Q: The target is the bacterial protein ApaG: MAQPRFDCSVRVQYLEDRSEPPDGPYAFSYTVTVRNTGDIAAQLVARHWIVTDAQGQVEEVRGLAVVGHQPLLAPGESFEYTSWTMIATPFGRMRGTFFCMTEDAHAFEAPVPEFALVSPGQLH

The starting design is a 94-residue minibinder: SKKLVRRLVNLYKDSKTGKYVVDHSDGKTPKERVEVDLTDEDVYDKSKVEKVLRKILGVDDAEVIKTYIEHVQDEDGNPYDAQFLVVDFTVDSP

How does it sit on the target?

A: Binder strands 1, 4 and 5 cover a largely nonpolar surface that includes target V45, L64 and M101. Binder G27, K66, Y68 and Q73 hydrogen-bond to the surrounding target backbone. All structures and binding effects here are computed, with nothing measured experimentally.

Q: If we swap in K66V, does the binder hold on any differently?

A: Yes, it is predicted to lose hold. Binder K66, on strand 4, hydrogen-bonds to the backbone of target A105. Valine's side chain cannot do that, which may explain the loss, though the variant has no reliable pose.

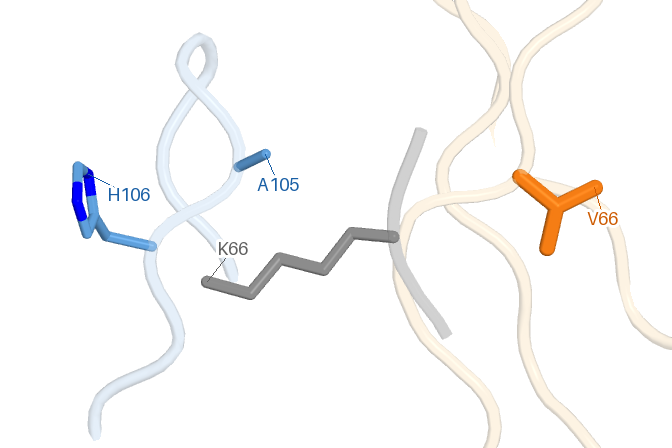
K66V overlaid on the earlier pose near target A105 and H106, with the old side chain gray, the new one orange and target residues blue. Only one of the repeated predictions is pictured each time, with dashes for its possible hydrogen bonds; the discussion ignores those that don't recur across predictions.

Q: Is it correct to say that G27T outperforms the start?

A: No, it is predicted to underperform. This loop glycine makes a backbone hydrogen bond with target L72. The variant's placement is uncertain, but a branched side chain may disturb the loop shape behind that bond.

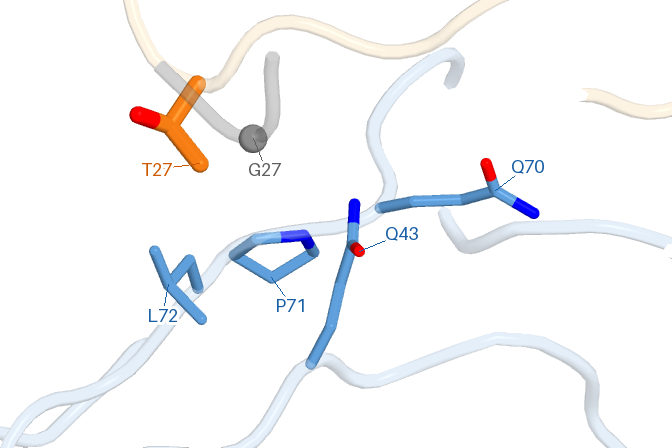
G27T overlaid on the earlier pose near target Q70, P71 and L72.

Q: Is Y80W likely to gain or lose affinity?

A: It is expected to lose affinity. Binder Y80, on strand 5, only grazes target L64. The variant cannot be placed confidently, and so light a contact does not explain the loss.

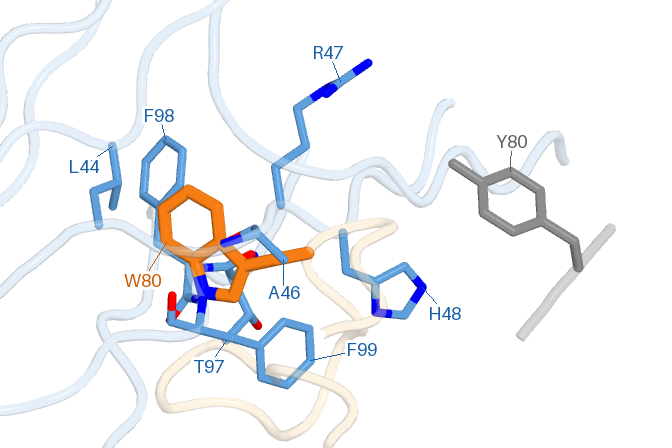
Y80W overlaid on the earlier pose near target A46, R47 and F99.

Q: Does K66N change the binder's hold?

A: Yes, the predicted hold weakens. No dependable pose emerges. Asparagine can donate hydrogen bonds, but may be too short to reach the backbone of target A105 as lysine does.

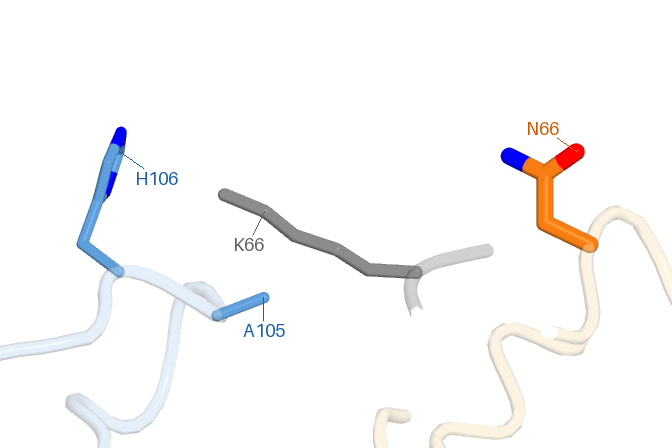
K66N overlaid on the earlier pose near target A105 and H106.

Q: Does K28A outperform the start?

A: No, its computed binding is weaker, so the start remains the current lead. Binder K28, in a loop, brushes target L72 and E77. Alanine might forfeit an attraction to that glutamate, but its own contacts are unresolved.

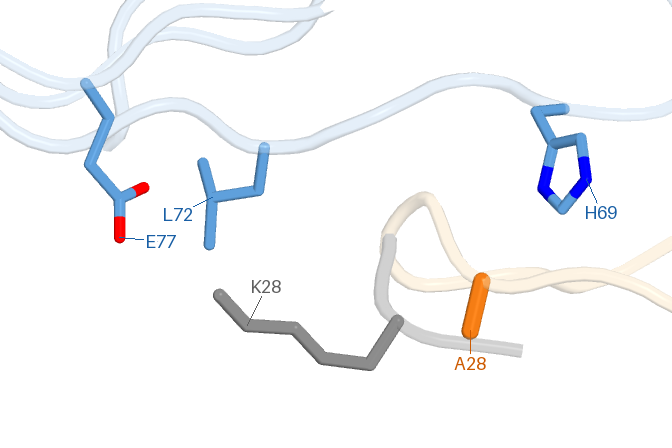
K28A overlaid on the earlier pose near target H69, L72 and E77.

Q: How would you assess the affinity of F84L?

A: It is predicted to gain affinity and becomes the current lead. On strand 5, phenylalanine lies against target V45, A46 and L64, whereas leucine meets V45 and F99. The smaller, more flexible side chain may fit this nonpolar patch more comfortably.

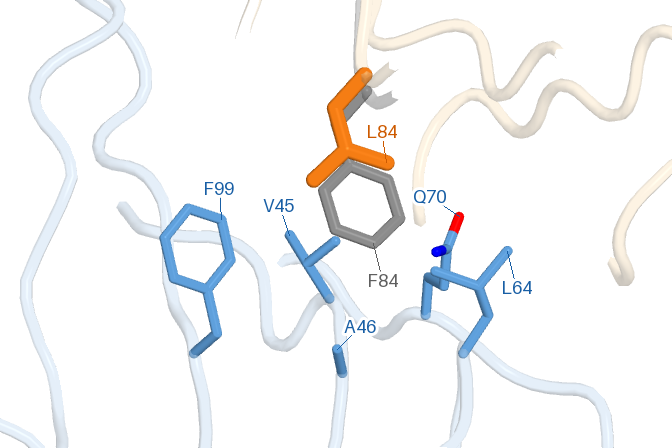
F84L with target V45, A46, L64 and F99.

Q: With F84L carried forward, does adding P30Y alter the hold?

A: Yes, the modelled hold is far weaker. Binder P30 sits in a loop, just touching target G68 and H69. The variant has no trustworthy pose; the loop may need proline's rigidity or lack room for tyrosine.

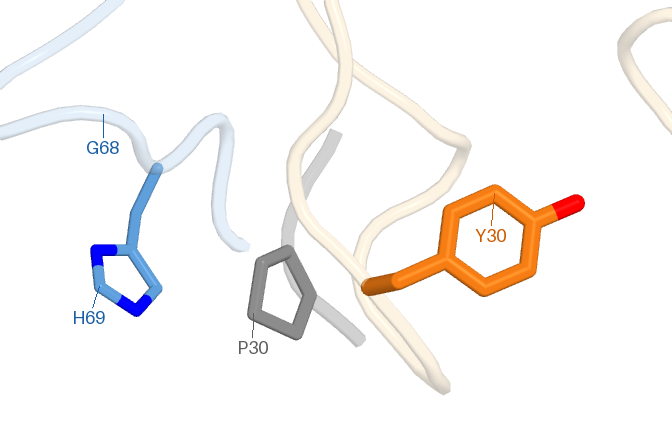
P30Y overlaid on the earlier pose near target G68 and H69.

Q: Is it fair to say that Y12F beats the current lead?

A: No, it is predicted to fall far behind. Binder Y12, on strand 1, rests against target L64. Phenylalanine removes only the hydroxyl, suggesting that group matters, but the old contact does not show why and the new pose is uncertain.

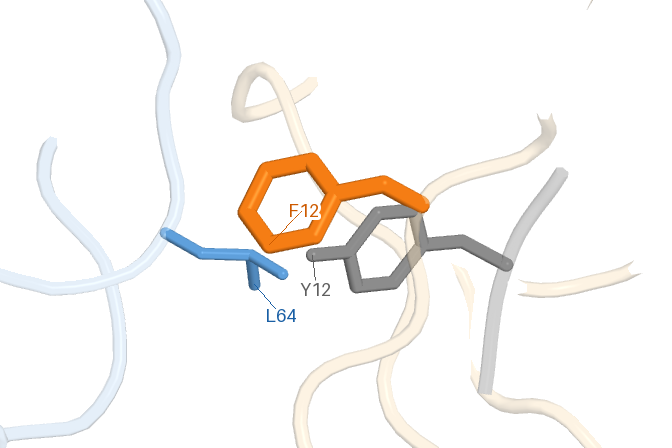
Y12F overlaid on the earlier pose near target L64.

Q: Should Y80L gain or lose affinity?

A: A large loss is predicted, with no reliable placement. Since tryptophan also fares worse, tyrosine may serve a role beyond its faint contact with target L64, perhaps supporting the binder's own structure.

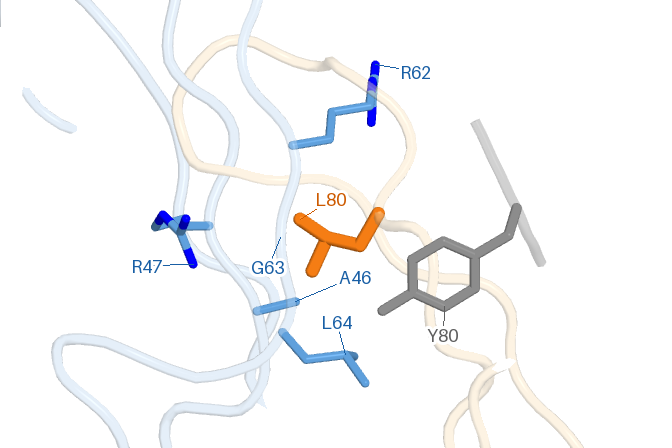
Y80L overlaid on the earlier pose near target R62, G63 and L64.

Q: If we swap in N10L, does the grip change?

A: Yes, it is predicted to loosen. Binder N10, on strand 1, lies against target L64 and hydrogen-bonds to Q70, while leucine only skims both. Binder L8 also loses target M101, binder G27 its bond to target L72, and binder K31 its packing with target Q70. The asparagine's bond may help align the wider interface.

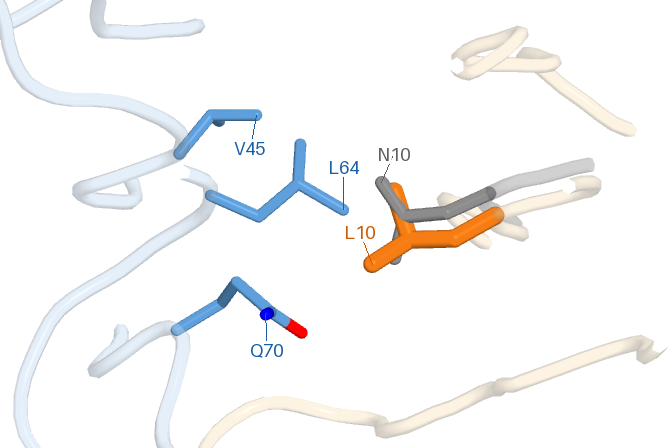
N10L with target V45, L64 and Q70.

Q: Does K66I outperform the current lead?

A: No, its predicted binding is far worse, and its pose is doubtful. Isoleucine cannot replace lysine's side-chain bond to target A105. Together with valine and asparagine, it suggests a need for both length and a hydrogen-bond donor.

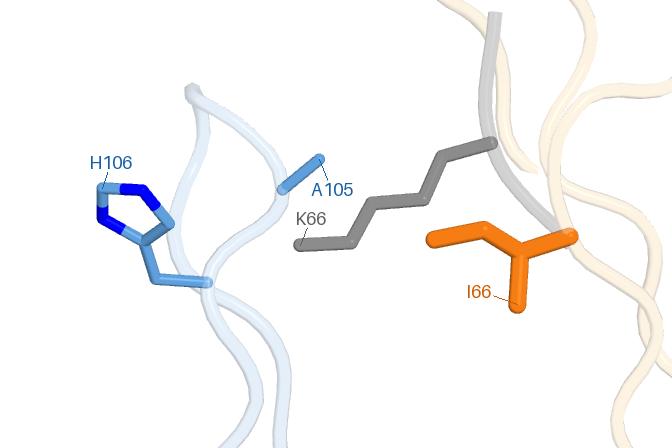
K66I with target A105 and H106.

Q: Which way is E70L likely to move affinity?

A: A large gain is predicted, making this the current lead. On strand 4, both glutamate and leucine contact target F99, but leucine probably suits the aromatic ring better and avoids burying a charge. Elsewhere, binder R6 gains a hydrogen bond to the backbone of target E103, while binder L8, Y68 and V86 lose contact with target V45, F99 and M101, respectively.

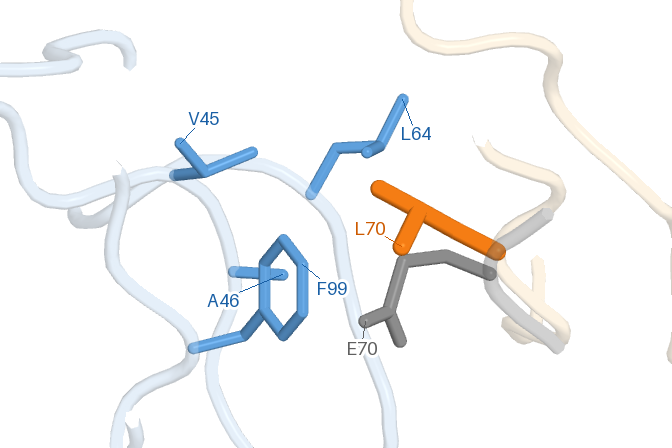
E70L with target V45, A46, L64 and F99.

Q: On top of F84L+E70L, does V86L change the hold?

A: Not really; the prediction is about the same, so valine stays. Either side chain on strand 5 meets target A105, and the extra carbon appears to add little.

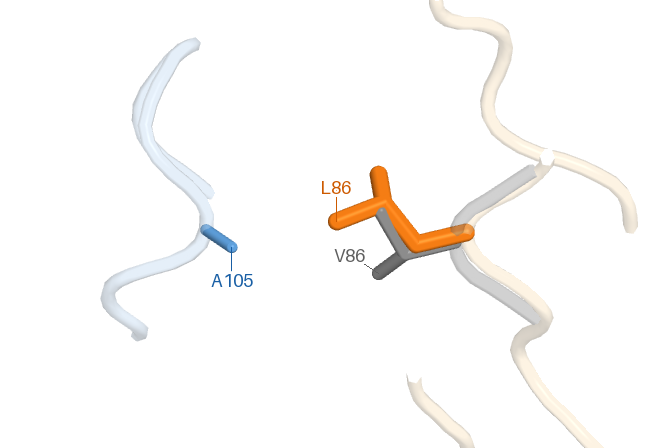
V86L with target A105.

Q: Would you say that G27W outperforms the current lead?

A: No, it is predicted to underperform by a wide margin. Its placement is unresolved. As with threonine, adding a side chain may crowd or reshape the loop where glycine bonds to the backbone of target L72.

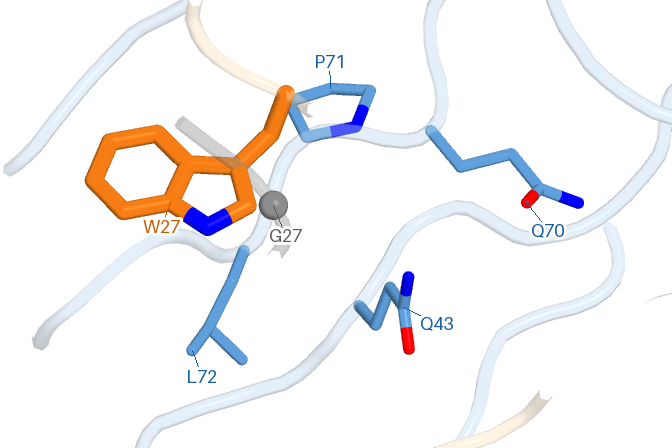
G27W with target Q43, Q70, P71 and L72.

Q: Is L70Y likely to gain or lose affinity?

A: It is expected to lose a great deal. Tyrosine keeps leucine's contact with target F99 and adds A46, so touching more residues is no guarantee of improvement. Its bulk or polar hydroxyl may fit this patch poorly.

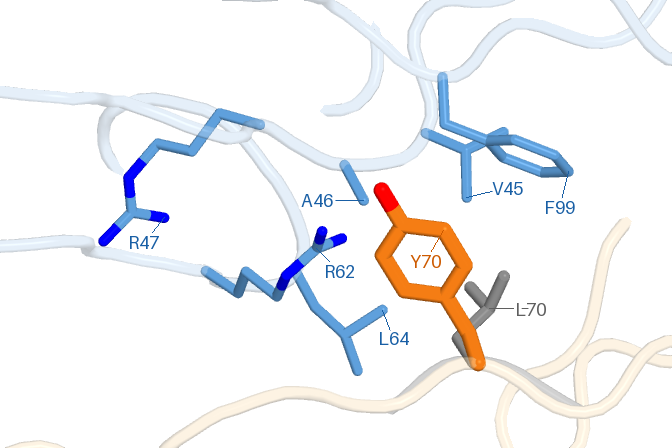
L70Y with target V45, A46, L64 and F99.

Q: If we swap in K31L, does the binder hold on differently?

A: Yes, it is predicted to hold on better and becomes the current lead. This loop position keeps its backbone hydrogen bond with target G68, while its packing shifts from target A65 and Q70 to G68 and Q70. Leucine may supply the nonpolar contact of lysine's stem with less flexibility and no charge.

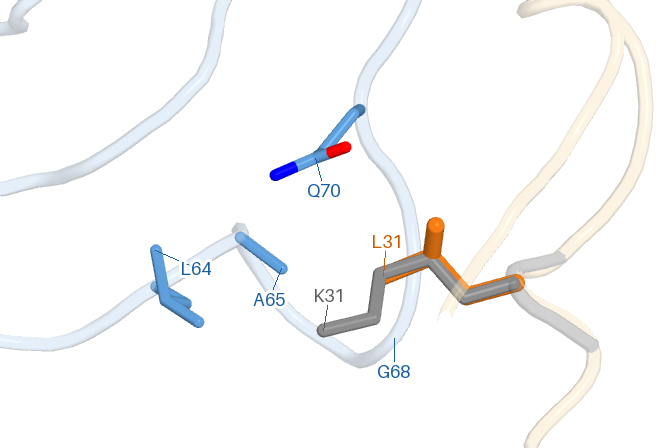
K31L with target A65, G68 and Q70.

Q: Which design ranks best overall?

A: F84L+E70L+K31L, which has a confidently modelled interface and far better predicted binding than the start.

Its sequence is: SKKLVRRLVNLYKDSKTGKYVVDHSDGKTPLERVEVDLTDEDVYDKSKVEKVLRKILGVDDAEVIKTYILHVQDEDGNPYDAQLLVVDFTVDSP

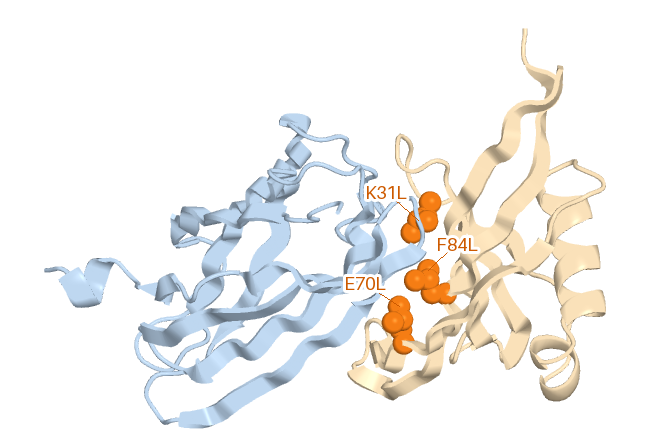
The final complex, with the target pale blue, the binder pale orange and the F84L+E70L+K31L side chains as orange spheres.

Q: What does this target want from a binder?

A: The predictions favor medium-sized aliphatic side chains on the nonpolar patch: binder L70 against target F99 and binder L84 against target V45. Leucine also suits binder position 31, beside target G68 and Q70. Binder L8 and Y68 cover target M101, and binder Q73 pairs with the backbone of target R62, though no variant tests those positions.

Around that packing, they favor keeping the hydrogen bonds from binder N10, G27 and K66 to target Q70, L72 and A105, respectively, along with binder Y12, P30 and Y80. Binder position 86 accepts valine or leucine. They disfavor glutamate or tyrosine at binder position 70, added bulk at 27 or 30, alanine at 28, and trading the polar side chains at 10 or 66 for nonpolar ones.